# Side-chain substitutions in a minibinder against fumarate hydratase

The target is bacterial aerobic class I fumarate hydratase, possibly just one domain of it.

Target sequence: MIKLNTPITDADIDLLKVGEKVLISGTIFTARDQAHIRLINEDNPKFEINGSVIFYVGPTPARDGVPIGASGPTSSYRMDKLSKPLMEQGLKIMIGKGDRSEEFRSEMIKNHAVYLIATGGAGALLSSCILKSEIIMYEDLGAEAIRKLEVKDFPCFVAYDTYGNDIFKRS

Starting binder: DKKLTEALLSLAKMYIKEIIQLIKDFIEKAKSGEGVTKEDFIEFLEELRQDIINLINVTIEYIKQYIKSQ

This is the structural model for those sequences.
């Protein structure tokens, strides 16, 4: 079991190996599909992306019937493209629910980032570990606004590490 | 490795709980005064599908790791 405090350093990333339980304390941010689309085009984000932790909450509803909404967080391919620009800016930890593409894993390793899976489900985990919650960006997105969370011992497992391991697929 | 096997089991249990909760939340919303839209139903189906796929994948990997530890 590994305890981390935000912001996340490169040394922290090197400790993370697939199958390890991780407890994160400090600041994490929530973002859904629509928030990611805006954030990758944002000139003045209201939080430091370098060293940050983003938790991918559930999918966003479709807007006006365009397939973008229908491909929410369960479409790993779509999220993979949105994650790359943030990793290039120093995003260190992405927390989700399930498997991602090989392209995503390659970008992770290139940018020295890791992917974790939250262990208690979004609802139960958020209520038990959250000390504070505040909307900081894109309030017009409502439930999909970017939230700043202060957490204590937020429980995850390492799903992909920087050593090429993958909890869903053993080589 | 025991740590990997325990992680896989924990993830499988998590996906089972998520599936149950998704179904309960959708039924509760469908019975509410607001009801459910077609968009709500599509979102529910996509989340359910993903949780089922992830459960299958981690369960298969758990069984493989358990067999190796025999």

All structures and outcomes here come from computational prediction of the interface, not from measurement.

## Round 1

Changing the binder's glutamate 43 to methionine and asparagine 54 to glutamine makes a poorer predicted binder than the starting design, which remains the reference. Both sit on helix 2, where Glu43 grazes the target's Pro59 and Asn54 lies loosely against its Lys97, Gly98, Asp99 and Phe168. The variant cannot be placed reliably, so its contacts offer no explanation.

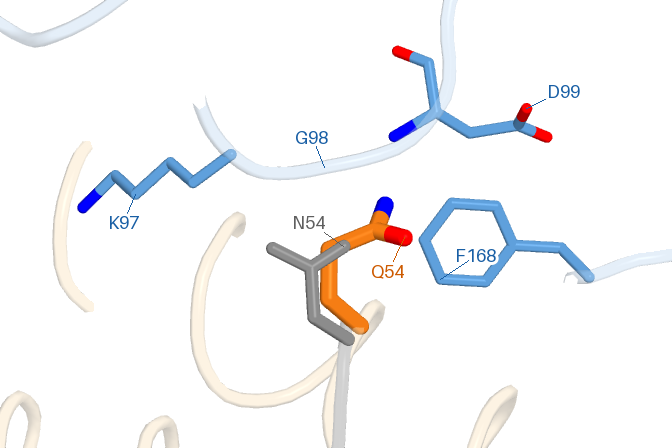
Asparagine 54 to glutamine near the target's Lys97, Gly98, Asp99 and Phe168, with the old side chain gray, the new one orange and target residues blue. These views use one predicted model apiece and draw its polar contacts as dashes; the text goes by what most predictions agree on, which may be fewer bonds.

## Round 2

With alanine 7 to isoleucine and glutamine 50 to leucine, computed binding goes down sharply, and neither is kept. Ala7, on helix 1, rests against the target's Gly19 and Phe157, while Gln50, on helix 2, has no lasting partner. A branched side chain may not fit where a methyl group does, but the variant's placement is uncertain and either substitution could be responsible.

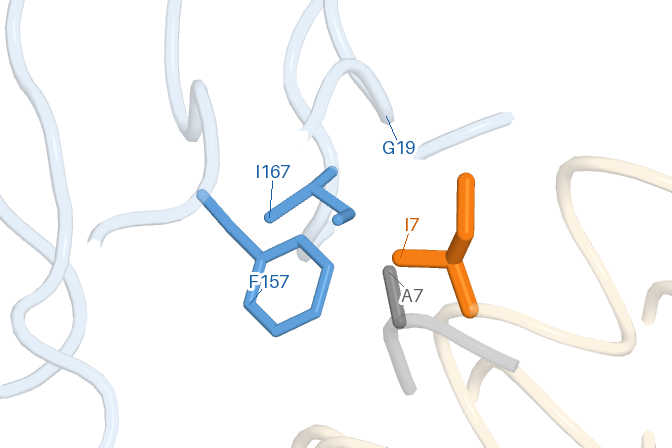
Alanine 7 to isoleucine beside the target's Gly19, Phe157 and Ile167.

## Round 3

Asparagine 57 to lysine, paired with tyrosine 66 to lysine, ranks higher and gives a new reference. Asn57 on helix 2 only brushes the target's Phe168. Lys57 lies against that ring and forms a salt bridge with the target's Asp99, whose backbone also gains a hydrogen bond from the binder's Asn54.

Lysine suits such a spot, with a hydrocarbon stem for the ring and a charged tip for the acid. Position 66 makes no consistent contact before or after, so Lys57 is the likelier contributor, though the two are not tested separately.

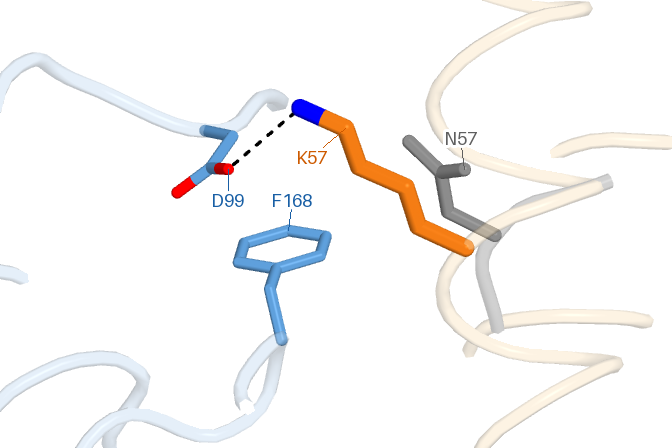
Asparagine 57 to lysine with the target's Asp99 and Phe168.

## Round 4

The modelled interface deteriorates with tyrosine 15 to tryptophan plus glutamate 47 to isoleucine, so both are dropped. Tyr15 on helix 1 leans on the target's Lys97 and hydrogen-bonds to its backbone. Trp15 still touches Lys97 and reaches the target's Ile117 and Phe168, but lacks that bond.

On helix 2, Ile47 gives up Glu47's hydrogen bond to the target's Thr74 and salt bridge to Lys97. The binder's Glu61 also leaves the target's Phe168 and Lys169. Extra hydrophobic contact apparently fails to repay these losses.

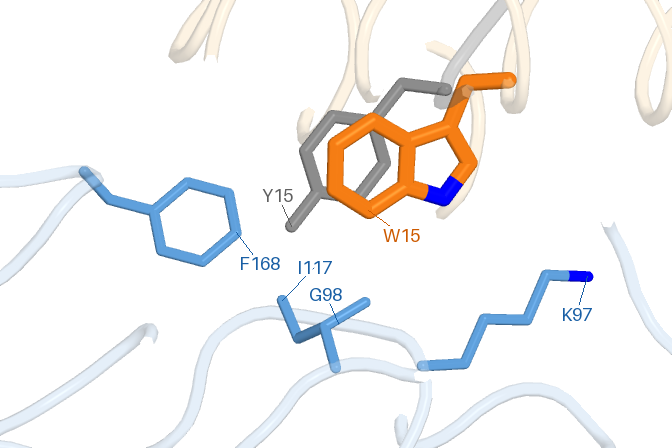
Tyrosine 15 to tryptophan among the target's Lys97, Gly98, Ile117 and Phe168.

## Round 5

Leucine 4 to tryptophan and lysine 17 to methionine, both on helix 1, leave predicted affinity about level, and the reference stands. Leu4 skims the target's Val18 and Ile167, whereas Trp4 spreads over these and Asn165, Asp166 and Arg170. The binder's Asp1 and Gln65 also engage Arg170, while position 17 stays uninvolved. The contacts do not explain why this larger footprint brings no gain.

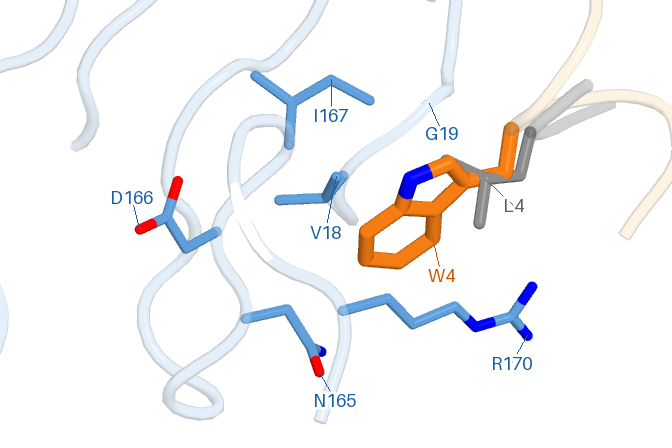
Leucine 4 to tryptophan near the target's Val18, Asn165, Asp166, Ile167 and Arg170.

## Round 6

Leucine 11 to alanine ranks lower on its own and is discarded. From helix 1, Leu11 covers a hydrophobic patch made of the target's Ile117, Phe157 and Ile167. Ala11 reaches only Phe157, which the binder's Ala7 no longer touches. Although the binder's Tyr15 picks up the target's Phe168, the patch is probably left underfilled.

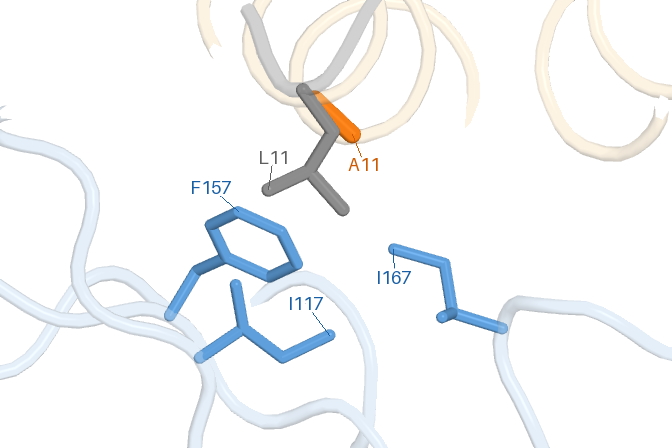
Leucine 11 to alanine facing the target's Ile117, Phe157 and Ile167.

## Round 7

Asparagine 54 to tryptophan together with glutamate 61 to tryptophan yields a much poorer predicted binder, and the reference is unchanged. Asn54 fits against the target's Gly98 and Phe168 while bonding to the Asp99 backbone. Glu61, further along helix 2, lies along the target's Phe168, Lys169 and Arg170 and bonds to the Arg170 backbone. No dependable binding mode emerges. Crowding by the indole rings is plausible, as is the loss of those hydrogen bonds.

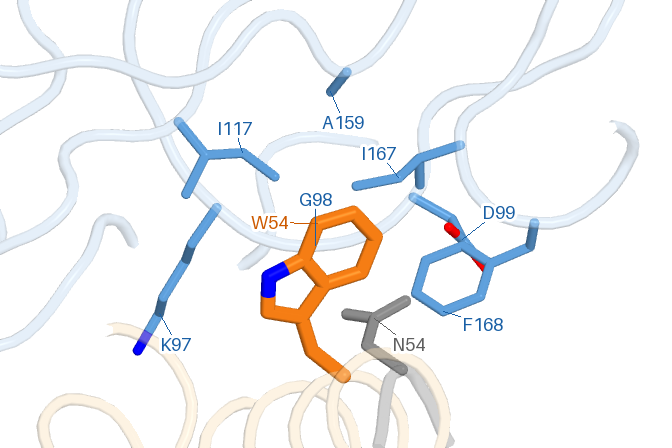
Asparagine 54 to tryptophan near the target's Lys97, Gly98, Asp99, Ile117 and Phe168.

## Round 8

Predicted affinity is far lower for asparagine 54 to aspartate with valine 58 to glutamine, so neither is carried forward. Asp54 would put a negative charge near the target's Asp99, and Gln58 would put a polar amide where Val58 of helix 2 meets the target's Phe168. Either could be costly, but the prediction settles on no trustworthy arrangement to check.

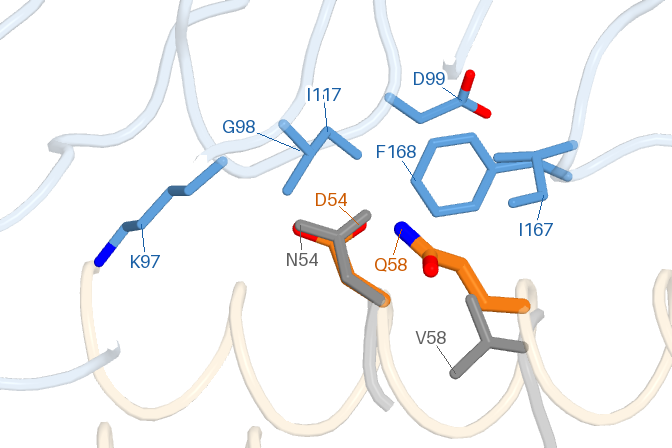
Asparagine 54 to aspartate and valine 58 to glutamine, laid onto the earlier design's pose near the target's Gly98, Asp99 and Phe168.

## Round 9

Lysine 57 to arginine sends computed binding down, and lysine stays. Arg57 keeps both the salt bridge to the target's Asp99 and the contact with its Phe168. However, the binder's Asn54 loses its bond to the Asp99 backbone, and its Glu61 parts from the target's Lys169. The broader guanidinium group may disturb its neighbours, which suggests that charge alone is not enough here.

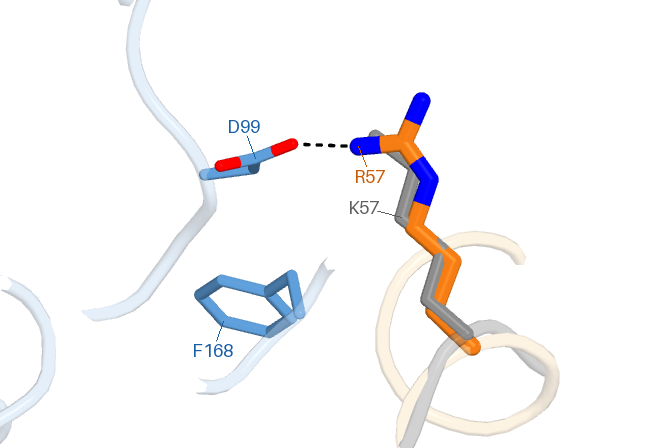
Lysine 57 to arginine with the target's Asp99 and Phe168.

## Round 10

Combining leucine 11 to phenylalanine with lysine 57 to asparagine ranks far lower, and both are set aside. Asn57 cannot form the salt bridge to the target's Asp99, and Phe11 may be too bulky for leucine's place on the target's Ile117, Phe157 and Ile167. The complex is too uncertain to apportion the loss.

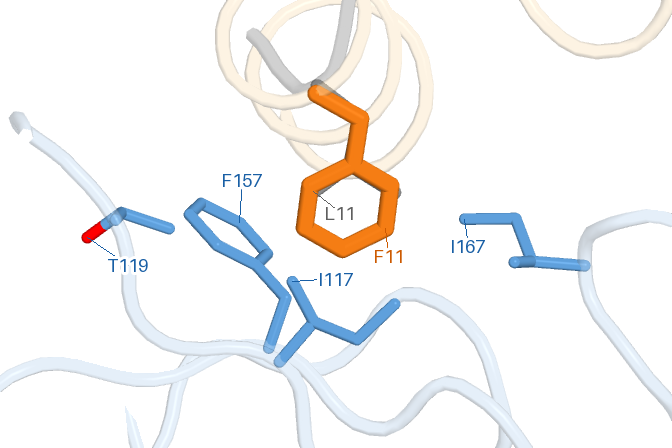
Leucine 11 to phenylalanine facing the target's Ile117, Thr119, Phe157 and Ile167.

## Round 11

With glutamate 18 to aspartate, the modelled interface improves, and this variant becomes the reference. Either acid reaches from helix 1 to form a salt bridge with the target's Lys97, so the contacts do not account for the gain. One possibility is that the shorter side chain gives up less flexibility to make the same pairing.

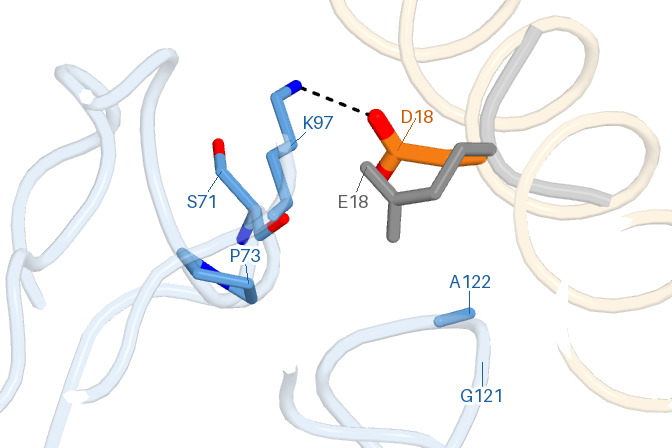
Glutamate 18 to aspartate near the target's Pro73, Lys97, Gly121 and Ala122.

## Round 12

Lysine 3 to phenylalanine and alanine 7 to lysine cause a large drop in predicted affinity and are not retained. Near the start of helix 1, Phe3 trades Lys3's salt bridge with the target's Glu20 for contact with its Gly19.

Lys7 still touches the target's Gly19 and Phe157, but the binder's Ser10 leaves Phe157, and its Lys57 and Glu61 leave the target's Phe168. Losses on both helices suggest the binder has shifted. Both variants that enlarge position 7 fare badly, although each has a second substitution.

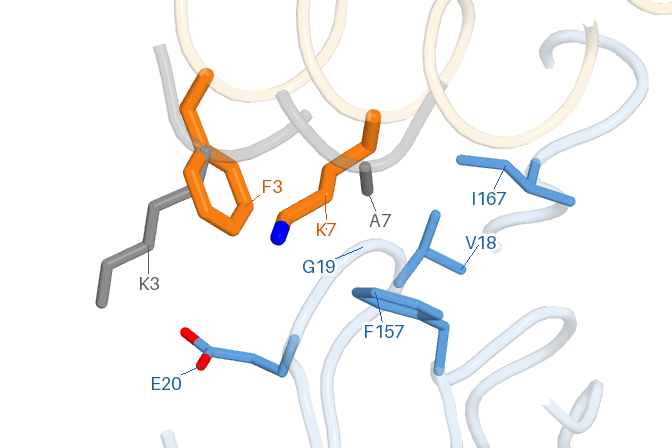
Lysine 3 to phenylalanine and alanine 7 to lysine beside the target's Gly19, Glu20 and Phe157.

## Round 13

For asparagine 54 to aspartate with lysine 57 to asparagine, computed binding goes down steeply, and the reference holds. Asp54 preserves asparagine's contacts, including the bond to the target's Asp99 backbone. Asn57 loses the Asp99 salt bridge and only grazes the target's Phe168.

The binder's Tyr15 also abandons the target's Lys97 for the Gly98 backbone, while its Met14 gains the target's Ile117. Removing a positive charge and adding a negative one beside Asp99 probably turns attraction into repulsion.

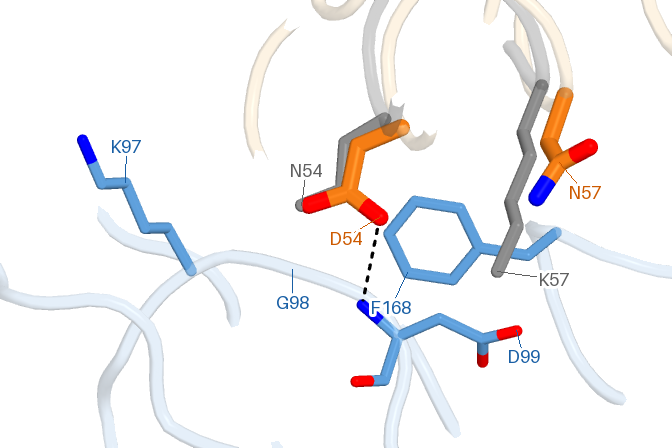
Asparagine 54 to aspartate and lysine 57 to asparagine with the target's Lys97, Gly98, Asp99 and Phe168.

## Round 14

Glutamate 61 to glutamine ranks about the same and is not adopted. Gln61 stays against the target's Phe168 and Lys169 but lets go of Arg170, and the binder's Met14 loses the target's Thr119. Neither the charge at 61 nor its bond to Arg170 seems essential.

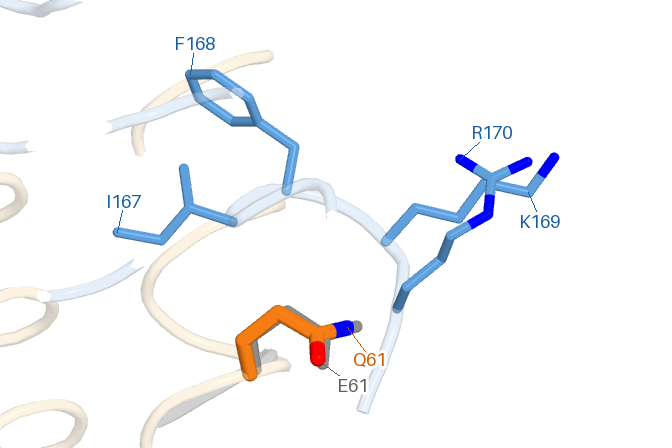
Glutamate 61 to glutamine along the target's Phe168, Lys169 and Arg170.

## Round 15

Serine 10 to alanine plus leucine 11 to isoleucine makes a better predicted binder, which takes over as the reference. Ala10 keeps serine's contact with the target's Phe157. Leu11 touches the target's Ile117 and Ile167 at this stage, whereas Ile11 retains only Ile117, and the binder's Glu61 releases the target's Arg170.

The contacts thus leave the gain unexplained. Alanine favors helices and may suit an aromatic neighbour better than serine does, but neither substitution can be credited alone.

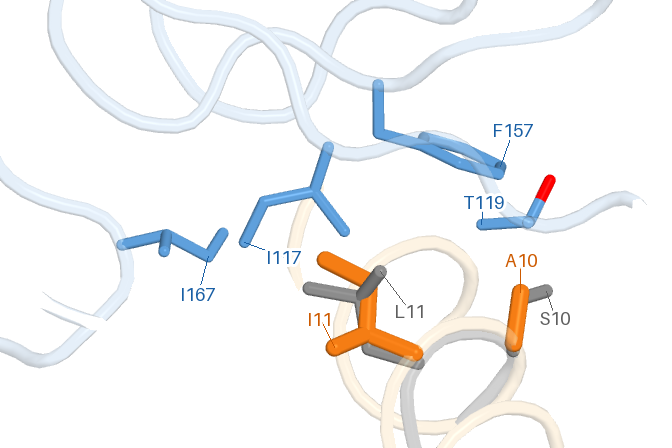
Serine 10 to alanine and leucine 11 to isoleucine facing the target's Ile117, Thr119, Phe157 and Ile167.

## Round 16

Computed binding is essentially unchanged by glutamate 46 to aspartate, so glutamate stays. On helix 2, Asp46 keeps the hydrogen bond to the target's Tyr77 and adds a salt bridge to its Arg78. The binder's Tyr15 and Glu61 gain the target's Phe168 and Arg170, respectively. As in round 5, added contacts need not mean a higher rank.

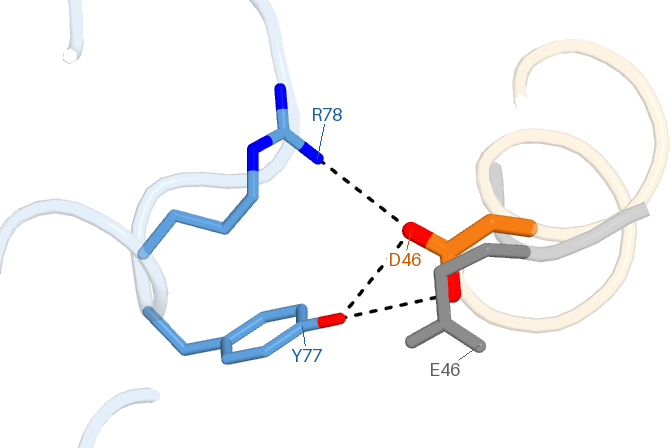
Glutamate 46 to aspartate with the target's Tyr77 and Arg78.

## The final design and what the target wants

The best design comes from round 15 and carries Ala10, Ile11, Asp18, Lys57 and Lys66. It ranks far higher than the start, and its interface is predicted with confidence.

Final binder: DKKLTEALLAIAKMYIKDIIQLIKDFIEKAKSGEGVTKEDFIEFLEELRQDIINLIKVTIEYIKQKIKSQ

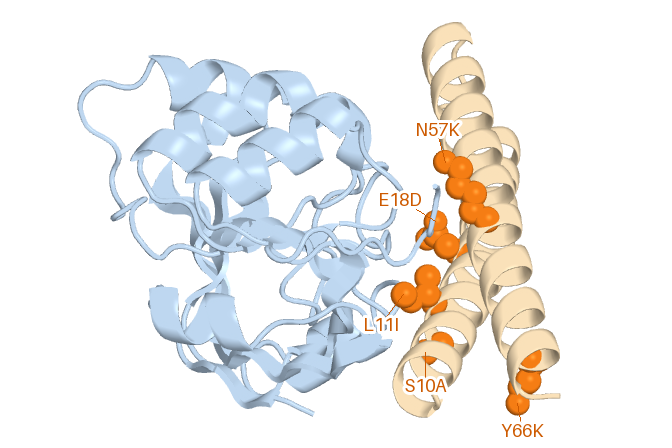
The final complex, with the target pale blue, the binder pale orange and side chains that differ from the start as orange spheres.

On helix 1, the predictions favor small residues at 7 and 10 against the target's Phe157, and a medium aliphatic side chain at 11 against its Ile117. The target's Lys97 is a polar hub, met by the binder's Tyr15, Asp18, Glu47 and Asp51, with aspartate preferred to glutamate at 18. The binder's Lys3 pairs with the target's Glu20.

On helix 2, they favor Asn54 and Lys57 facing the target's Asp99, with both joining the binder's Val58 around the target's Phe168. Binder positions 4, 46 and 61 appear more tolerant.

The predictions argue against alanine at 11 and arginine at 57. With less certainty, since the evidence comes from paired substitutions, they also discourage bulk at 7 or 54, an aromatic ring at 11, a polar residue at 58, extra negative charge near the target's Asp99, and trading away the polar contacts to its Lys97 or Glu20.